Interviewer: The surface in question belongs to an SMI1/KNR4 family protein from Clostridium, possibly a single domain of it. It spans helices, strands and loops, with acidic, aromatic and proline side chains. The binder is a nanobody of 122 residues, and both chains are numbered sequentially.

Target: MKNTIQEKLDKIEKILESDISLLALFSLEKKEENDDIINEVSKINKELAIIYQYSDIRFGEIEFWTEEDLFNEKQFNKLFYGVPQPEDWICIGEVQPYPLLFNKKTGIVNCVISEPGLECEIKEYVKLEQFIDEFVLGKRYFELGIDDEWYEFMEKNEII

Starting nanobody: QVQLQESGGGSVQAGGSLTLSCAASGYTSSIYVMGWFRQAPGKENEGVAAITVRSGSTTYADSVKGRFTISRDNAKDTVYLRMNSLKPEDTAIYYCASSRSALFGPGRSTYWGQGTQVTVSS

Modelled complex:
């Protein structure tokens, strides 16, 4: 039976709560109730609520950042990047060490894969919900170029 | 954790030179980028220069291009900022910073030194 994204995340959270040794590698914590940031980001795109419901999301080399001031394009450090049309982007996290960007107009996730100070190279992926379901929490994880414990964790615990 | 120790600050006349050092210790294998920020009295913190650990790529703020040079000693986890042709407007507290992320600045992956004062008199 294929689990929904939320079912996968709920299962992961429960497993991490039961085994503190896993916190060296992974983290997933829900925000407290009455956090208005979810409503604010949903006005931009409803799919952002998937990640903004959490205060900490780290799956090995993948981390999502859900602080209110991180979705503001002014935080994107222009000293280091020549990202085209920076007003279109929200930095939503990283695939270590590369920033993960959400396009506010298209809903498509991109990753800056270039070295800082060099010509900006951006890899385009898919819309956020599909990115989470298929890459982060799915079998397309290897297309991110990561070799860490996250895929094996997901297999062992029947997340995928 | 990463700890950063700056040195080399001080006072100099306009047109002079100084070299700042920043030595990293602790979990230094995680460092992707190191660099310098500065804060003048009553002004916002601004990026000055940065260098990536693996490739040595450098970038500079427009206000210091051609006058400042960032470099790294690969063997010692130490970066240097050579500051030439100093001007009174370069007066600031200079902070070393390091990050495991290419997004240098905000976020939990950036570590900061205590700062070192640079004063340029006319």
């Amino acid at each position: 039976m294929k689990n929904t994204i939320q079912e996968k995340l709920d299962k992961i959270e429960k497993i991490l709560e039961s085994d503190i040794s896993l916190l060296a590698l992974f983290s997933l914590e829900k925000k407290e109730e009455n956090d208005d940031i979810i409503n604010e980001v949903s006005k931009i795109n409803k799919e952002l609520a998937i990640i903004y419901q959490y205060s900490d999301i780290r799956f090995g080399e993948i981390e999502f950042w859900t602080e209110e001031d991180l979705f503001n394009e002014k935080q994107f450090n222009k000293l280091f990047y020549g990202v085209p049309q920076p007003e279109d982007w929200i930095c939503i996290g990283e695939v270590q060490p590369y920033p993960l960007l959400f396009n506010k107009k298209t809903g498509i996730v991109n990753c800056v894969i270039s070295e800082p100070g060099l010509e900006c190279e951006i890899k385009e992926y898919v819309k956020l919900e599909q990115f989470i379901d298929e890459f982060v929490l799915g079998k397309r994880y290897f297309e991110l170029g990561i070799d860490d414990e996250w895929y094996e964790f997901m297999e062992k615990n029947e997340i995928i | 954790q990463v700890q950063l120790q700056e040195s080399g600050g001080g006072s100099v006349q306009a047109g002079g030179s100084l070299t700042l050092s920043c030595a990293a210790s602790g979990y230094t294998s995680s460092i992707y980028v190191m660099g310098w920020f500065r804060q003048a009295p009553g002004k916002e913190n601004e990026g000055v220069a940065a260098i990536t650990v693996r490739s040595g790529s450098t970038t500079y703020a427009d206000s210091v291009k051609g006058r400042f040079t960032i470099s790294r000693d690969n063997a010692k986890d130490t970066v240097y900022l050579r500051m030439n042709s100093l001007k009174p407007e370069d007066t600031a507290i200079y902070y070393c910073a390091s990050s495991r992320s290419a997004l240098f600045g905000p976020g939990r992956s950036t570590y900061w030194g205590q700062g070192t004062q640079v004063t340029v008199s006319s």

What are we judging from?

Designer: Every structure and binding verdict here is computed, and none is measured. The starting nanobody has no reliable modelled placement on the target. Each candidate is compared with the reference, meaning the best design so far.

Interviewer: Is L103R with F104K, in the binder's CDR3 loop, a gain or a loss?

Designer: A predicted loss. Both hydrophobic side chains become positively charged, but neither version settles on the target, so contacts cannot explain the result. The starting design remains the reference.

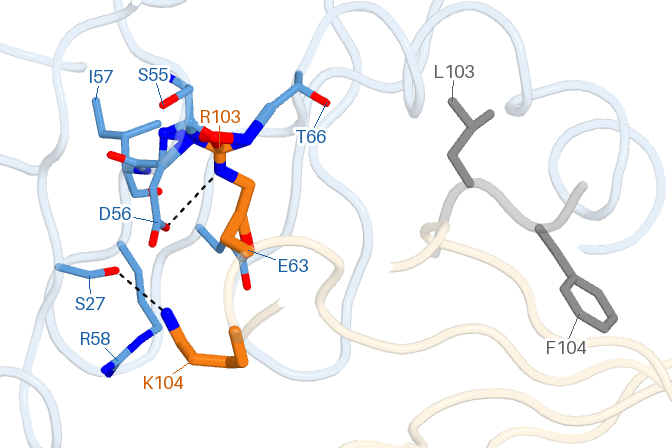
L103R and F104K with target D56, R58 and E63, the old binder laid onto the new pose; old side chains are gray, new ones orange and target residues blue. These views use one predicted model apiece and draw its polar contacts as dashes; some don't hold up in repeat predictions, and the text doesn't count them.

Interviewer: V33A in CDR1 with A102Y in CDR3: good idea or bad?

Designer: Good; predicted affinity rises sharply, and a credible pose appears. The tyrosine lies against target F80, P97, Y98, E115 and P116, hydrogen-bonds to E115, and makes a backbone-to-backbone hydrogen bond with P97. Aromatic rings generally sit well against prolines and other rings. Binder A33 makes no lasting contact here, though the pair shares the credit. Both changes carry forward.

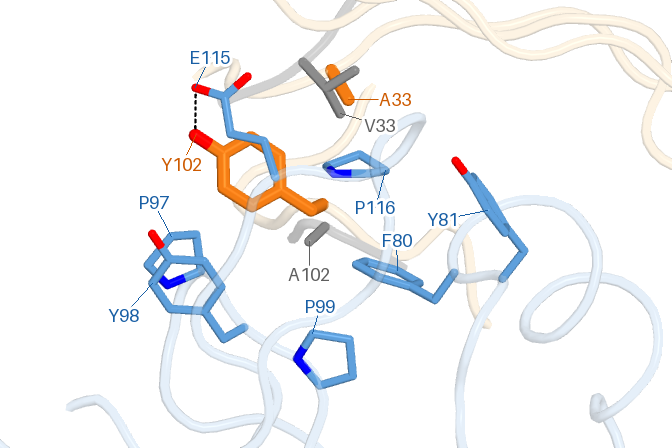
A102Y and V33A with target F80, P97, Y98, E115 and P116.

Interviewer: Is Y102H worse at binding than the reference?

Designer: Yes, far worse in the prediction. The tyrosine's contacts give way to no dependable pose at all. Histidine's smaller, more polar ring apparently cannot stand in for it among the target's prolines.

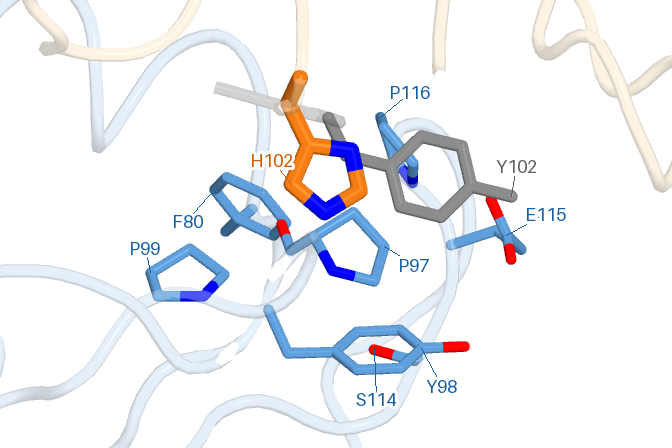
Y102H with target F80, P97, Y98, E115 and P116.

Interviewer: If the reference acquires Y102S, which way does binding move?

Designer: Steeply downward, the model suggests, and the placement again becomes uncertain. Serine keeps a hydroxyl, but lacks the ring that covers target P97 and P116 and the reach that brings tyrosine to E115.

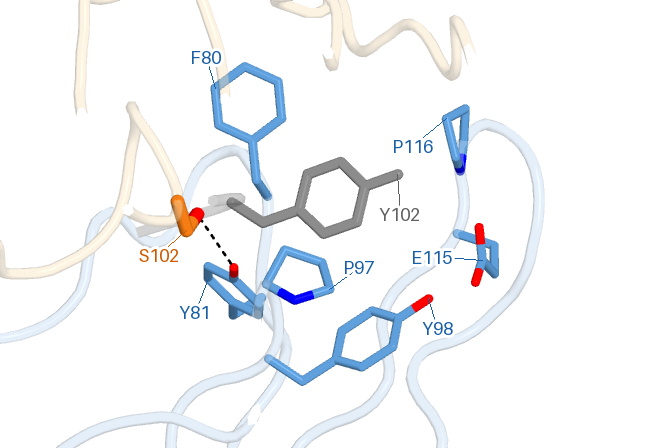
Y102S with target P97, Y98, E115 and P116.

Interviewer: Is binding enhanced by Y102R with L103I?

Designer: No, it is predicted to be greatly diminished. In the reference, binder L103 rests on target W65, F80, C91 and P99, beside the tyrosine's patch. The candidate has no trustworthy pose. Losing the tyrosine could be enough, but the isoleucine's share is unknown.

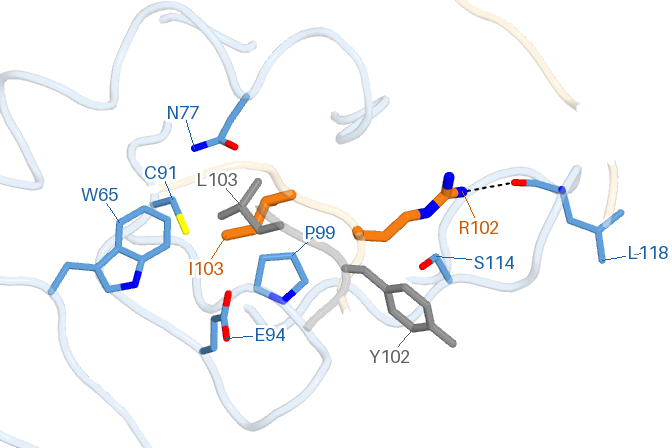
Y102R and L103I with target W65, C91, E94 and P99.

Interviewer: What is the expected effect of Y102K?

Designer: It is expected to weaken binding severely. Lysine could in principle pair with target E115, yet no convincing pose forms. A flexible, charged chain seems a poor substitute for the ring. Binder Y102 stays.

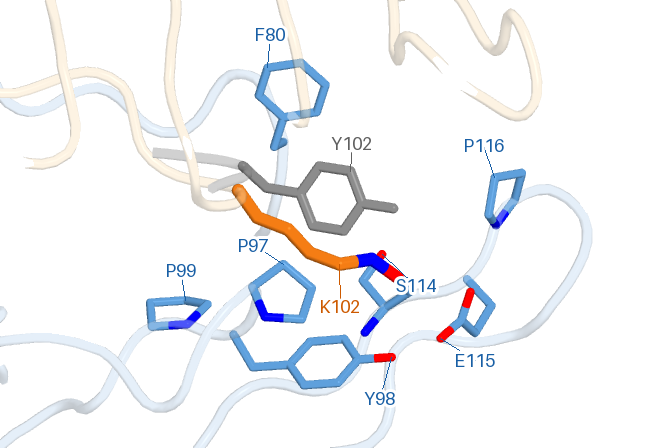
Y102K with target F80, P97, Y98 and E115.

Interviewer: Is L103V a gain or a loss?

Designer: A gain, by the prediction. Like leucine, valine touches target W65 and P99, but it trades F80 and C91 for Y81 and E94. The shorter, branched side chain may seat the loop more comfortably while staying hydrophobic. This becomes the reference.

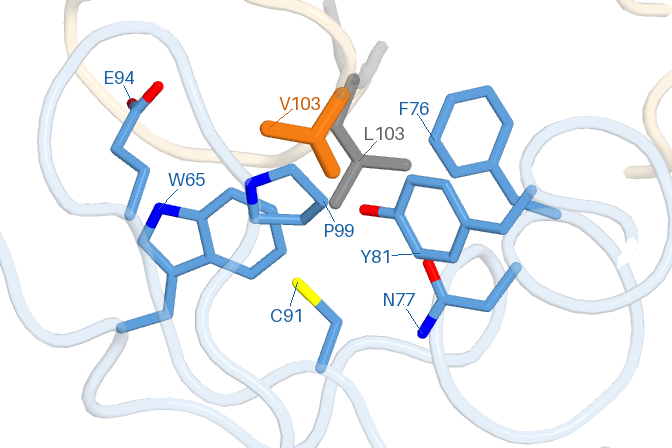
L103V with target W65, Y81, C91, E94 and P99.

Interviewer: And Y102L, good idea or bad?

Designer: Bad; modelled binding drops a long way. Leucine keeps the backbone bond to target P97 and the contact with Y98, but loses the packing on P97, E115 and P116 and the hydrogen bond to E115. Binder R100 also loses its backbone bond to target Q96. Hydrophobic bulk alone does not seem to suffice, so the tyrosine remains.

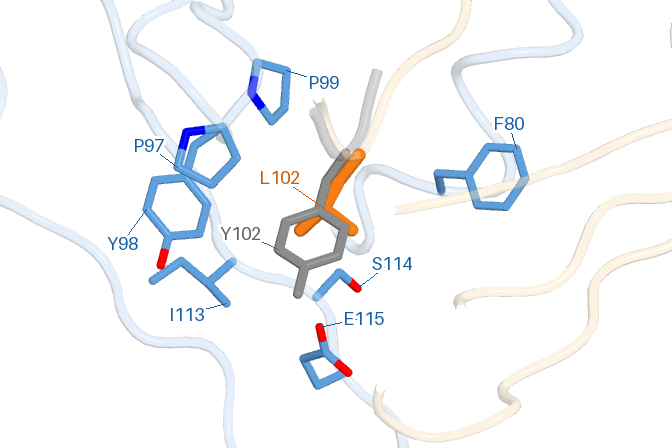
Y102L with target P97, Y98 and E115.

Interviewer: Is G105R, also in CDR3, worse than the reference?

Designer: No, it is predicted to bind better. Glycine only grazes target W65, whereas arginine lies against W65 and D69 and forms salt bridges with E63 and D69. That suits an acidic patch bordered by a tryptophan. Nearby, binder R108 moves away from the like charge of target R58 but loses a backbone bond to E63, and binder S109 loses its hydrogen bond to target E94. The arginine carries forward.

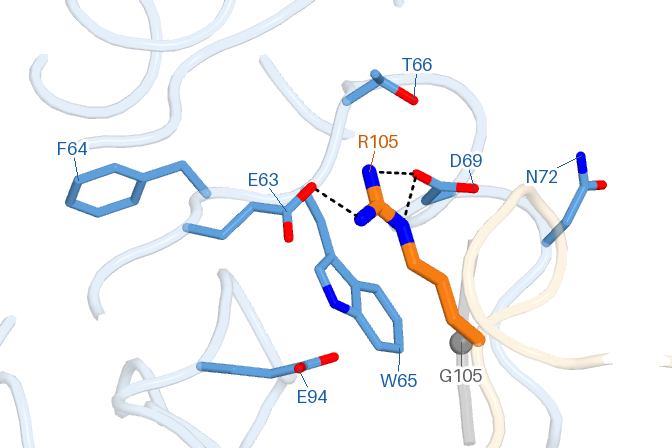
G105R with target E63, W65 and D69.

Interviewer: Suppose the reference acquires R100L and R105K. Where does binding go?

Designer: Downward, in the model. Leucine keeps the backbone bond to target Q96. Lysine still touches W65 and D69, but its salt bridges go to E63 and E94 instead of E63 and D69, and binder V103 loses contact with target E94. Arginine's broad charged group may fit better, though either change could be responsible. Neither is kept.

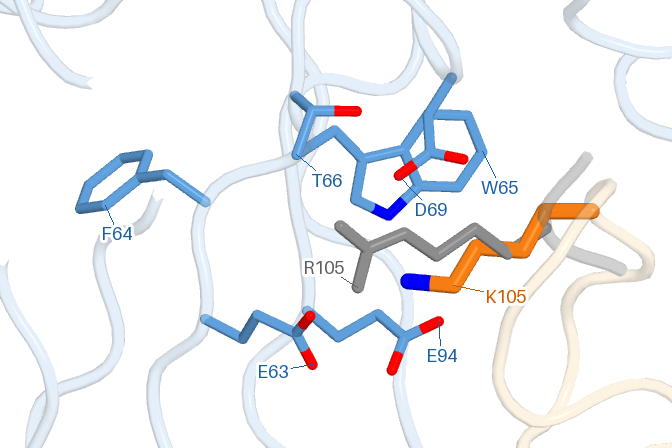
R105K with target E63, W65, D69 and E94.

Interviewer: Is binding enhanced by S57G in CDR2 together with Y102F?

Designer: No, the prediction has it diminished. Phenylalanine preserves the ring's packing and the backbone bond, but has no hydroxyl for target E115. Glycine gives up the serine's contact with target G117. Binder A33 and T52 also come off target F80, and binder V103 off E94. The hydroxyl plausibly helps, but this pair cannot isolate it. The reference stands.

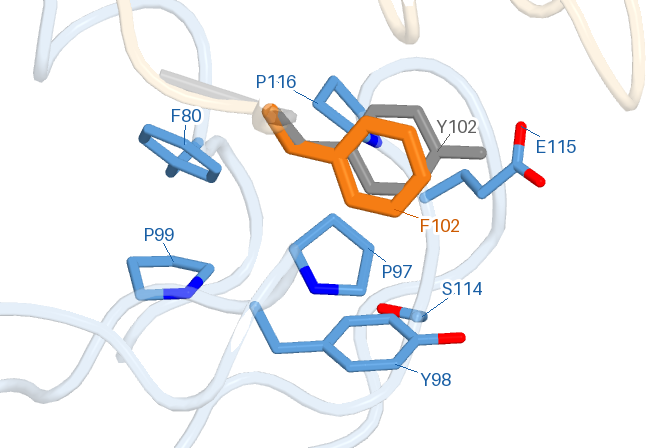
Y102F with target P97, Y98, E115 and P116.

Interviewer: What should we expect from R108Y in CDR3?

Designer: Much weaker predicted binding. The arginine's salt bridges to target D56 and E63 give way to a tyrosine resting on R58, and the pose shifts. Binder A33 and A50 leave target F80, and binder S57 moves from G117 to P116. New contacts, including a salt bridge from binder R54 to target E115, do not appear to compensate. The change is dropped.

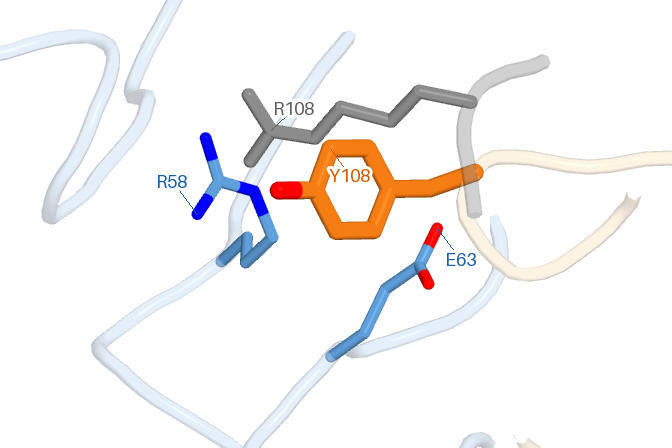
R108Y with target R58 and E63, the old binder laid onto the new pose.

Interviewer: P106D with G107H, both in CDR3: gain or loss?

Designer: A computed gain. Proline's contacts with target W65, D69 and N72 are replaced by an aspartate that forms a salt bridge with K74, despite sitting near the like-charged E68. Histidine only brushes E68, and the glycine's backbone bond to D69 goes. Elsewhere, binder F104 meets target F76, framework residue W112 meets target K74, and binder R105 adds a salt bridge to E94 while no longer packing against D69. The benefit may come from this wider resettling. Both changes join the reference.

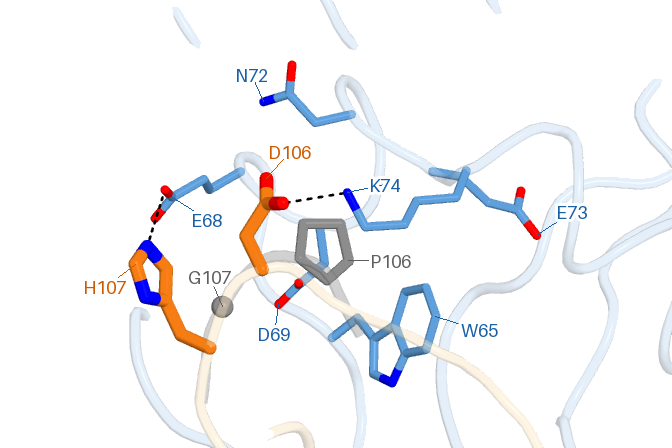
P106D and G107H with target E68, D69 and K74.

Interviewer: Is S101Y with S109N, in the same loop, a good idea?

Designer: A bad one; predicted affinity falls heavily. The new tyrosine keeps the serine's hydrogen bond to target E94 and contact with P97, and adds packing on E94 and Q96. Asparagine loses a faint contact with E94. Meanwhile binder Y102 loses its hydrogen bond to target E115, and binder V103 parts from Y81 and E94. The extra bulk may displace those neighbors, though the two changes cannot be separated. Both serines stay.

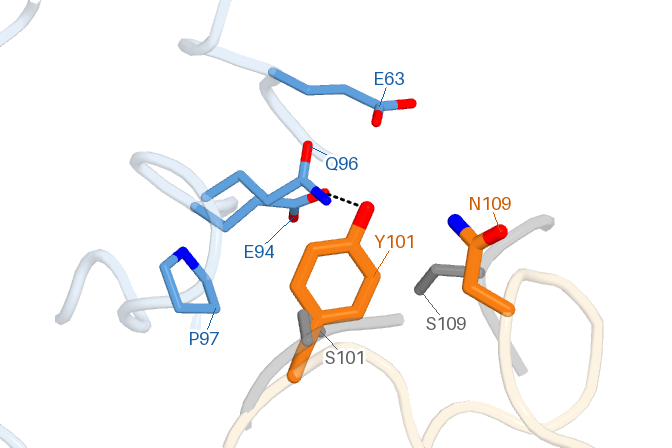
S101Y and S109N with target E94, Q96 and P97.

Interviewer: Is R108H worse than the reference?

Designer: No, it is predicted to be about equivalent, so the reference holds. The salt bridges to target D56 and E63 disappear, and histidine merely skims D69. Those bridges therefore look dispensable here, and the tyrosine's large penalty may owe more to the shifted pose than to lost charge.

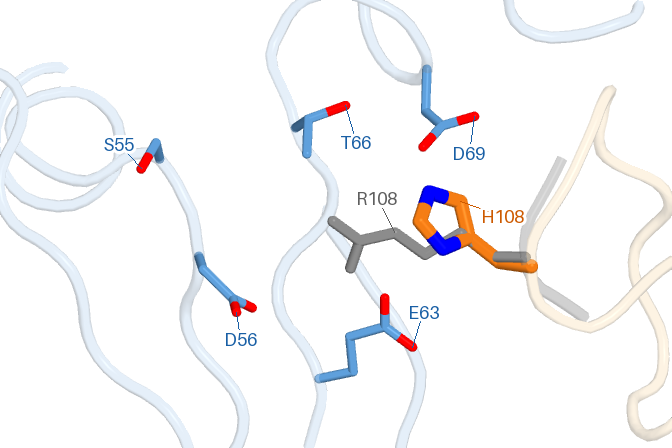
R108H with target D56, E63 and D69.

Interviewer: If the reference takes on Y102A, which direction does binding move?

Designer: Downward, as modelled. The backbone bond to target P97 survives, but the ring's packing and the bond to E115 vanish. Binder A33 and T52 lose target F80, and binder R100 loses its bond to Q96. The penalty is milder than leucine's, perhaps because this reference has more support elsewhere. The tyrosine is retained.

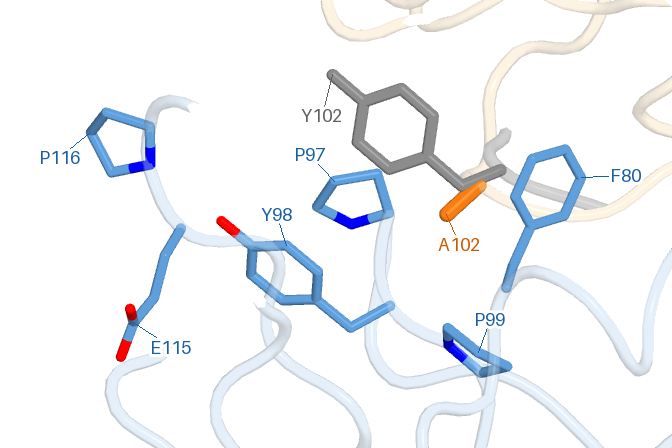
Y102A with target F80, P97, Y98 and E115.

Interviewer: Do R100I and V103I together enhance binding?

Designer: No, they are predicted to reduce it. Position 100 keeps its backbone bond to target Q96. At 103, isoleucine keeps valine's contacts with target W65, N77, E94 and P99 but loses Y81. Binder S109 gains a hydrogen bond to target E94, while binder A33 and T52 lose F80, and T52 also loses P116. A snug fit at 103 could explain this, but so could removing a positive charge near an acidic surface. Neither change is adopted.

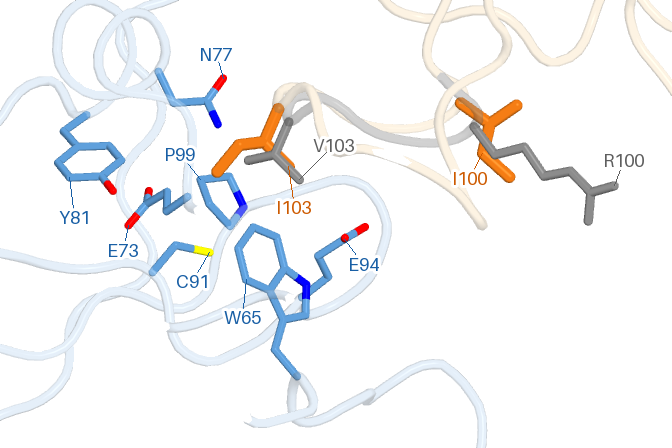
V103I and R100I with target W65, N77, Y81, E94 and P99.

Interviewer: What is the expected effect of V103F with R105G?

Designer: A large expected drop in binding. Phenylalanine keeps target W65 and N77 and reaches C91, but loses Y81, E94 and P99. Glycine forfeits the arginine's salt bridges to E63, D69 and E94 and its contact with W65. Binder H107 now touches target W65, but binder F104 leaves F76 and the bridge from binder D106 to target K74 breaks. Both changes plausibly contribute, and the reference stays.

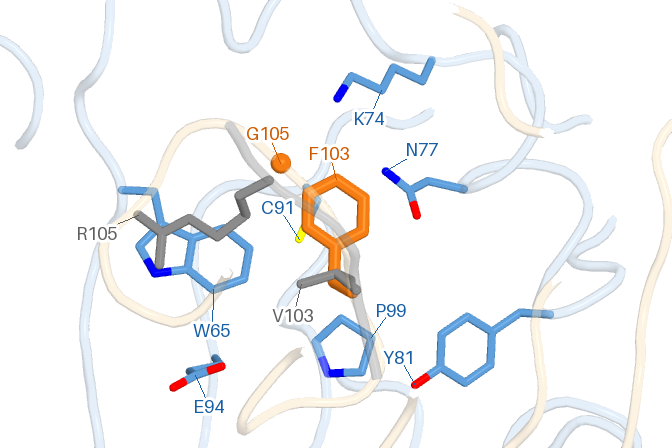
V103F and R105G with target W65, Y81, C91, E94 and P99.

Interviewer: Which design comes out best overall?

Designer: The one carrying V33A, A102Y, L103V, G105R, P106D and G107H. It is predicted to bind far better than the start, with a confidently modelled interface.

Final nanobody: QVQLQESGGGSVQAGGSLTLSCAASGYTSSIYAMGWFRQAPGKENEGVAAITVRSGSTTYADSVKGRFTISRDNAKDTVYLRMNSLKPEDTAIYYCASSRSYVFRDHRSTYWGQGTQVTVSS

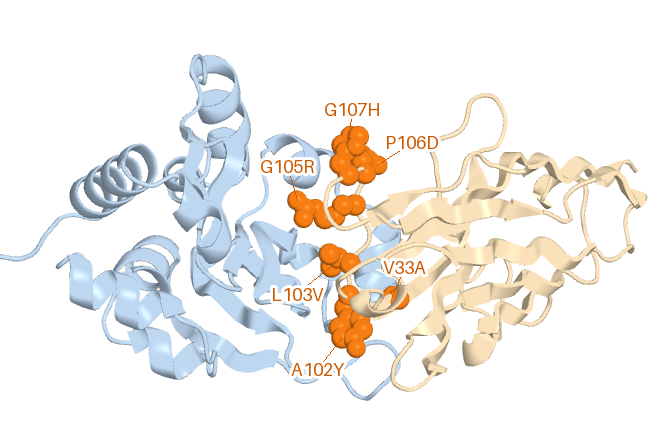
The whole final complex, with the target pale blue, the binder pale orange and side chains that differ from the start as orange spheres.

Interviewer: So what does this target want from a binder?

Designer: The predictions favor an interface led by CDR3. Position 102 wants tyrosine, with its ring against target P97, Y98 and P116 and a hydrogen bond to E115. Position 103 favors a compact hydrophobic residue, valine, among target W65, Y81 and P99. Position 105 favors arginine, lying on W65 and reaching the acidic E63, D69 and E94. Aspartate at 106, facing target K74, is favored in company with histidine at 107.

Around these, the model has binder F104, A50 and T59 covering target F76 and F80, with binder A33 and T52 also on F80. Several weaker candidates lose contacts with F80, so that patch looks worth preserving.

The predictions argue against replacing Y102 and against tyrosine at 108, although histidine is tolerated there. They also caution against enlarging 101 or 103 and removing R100, on evidence that comes mostly from paired changes. They favor keeping the central contacts seated over adding new ones at the edges.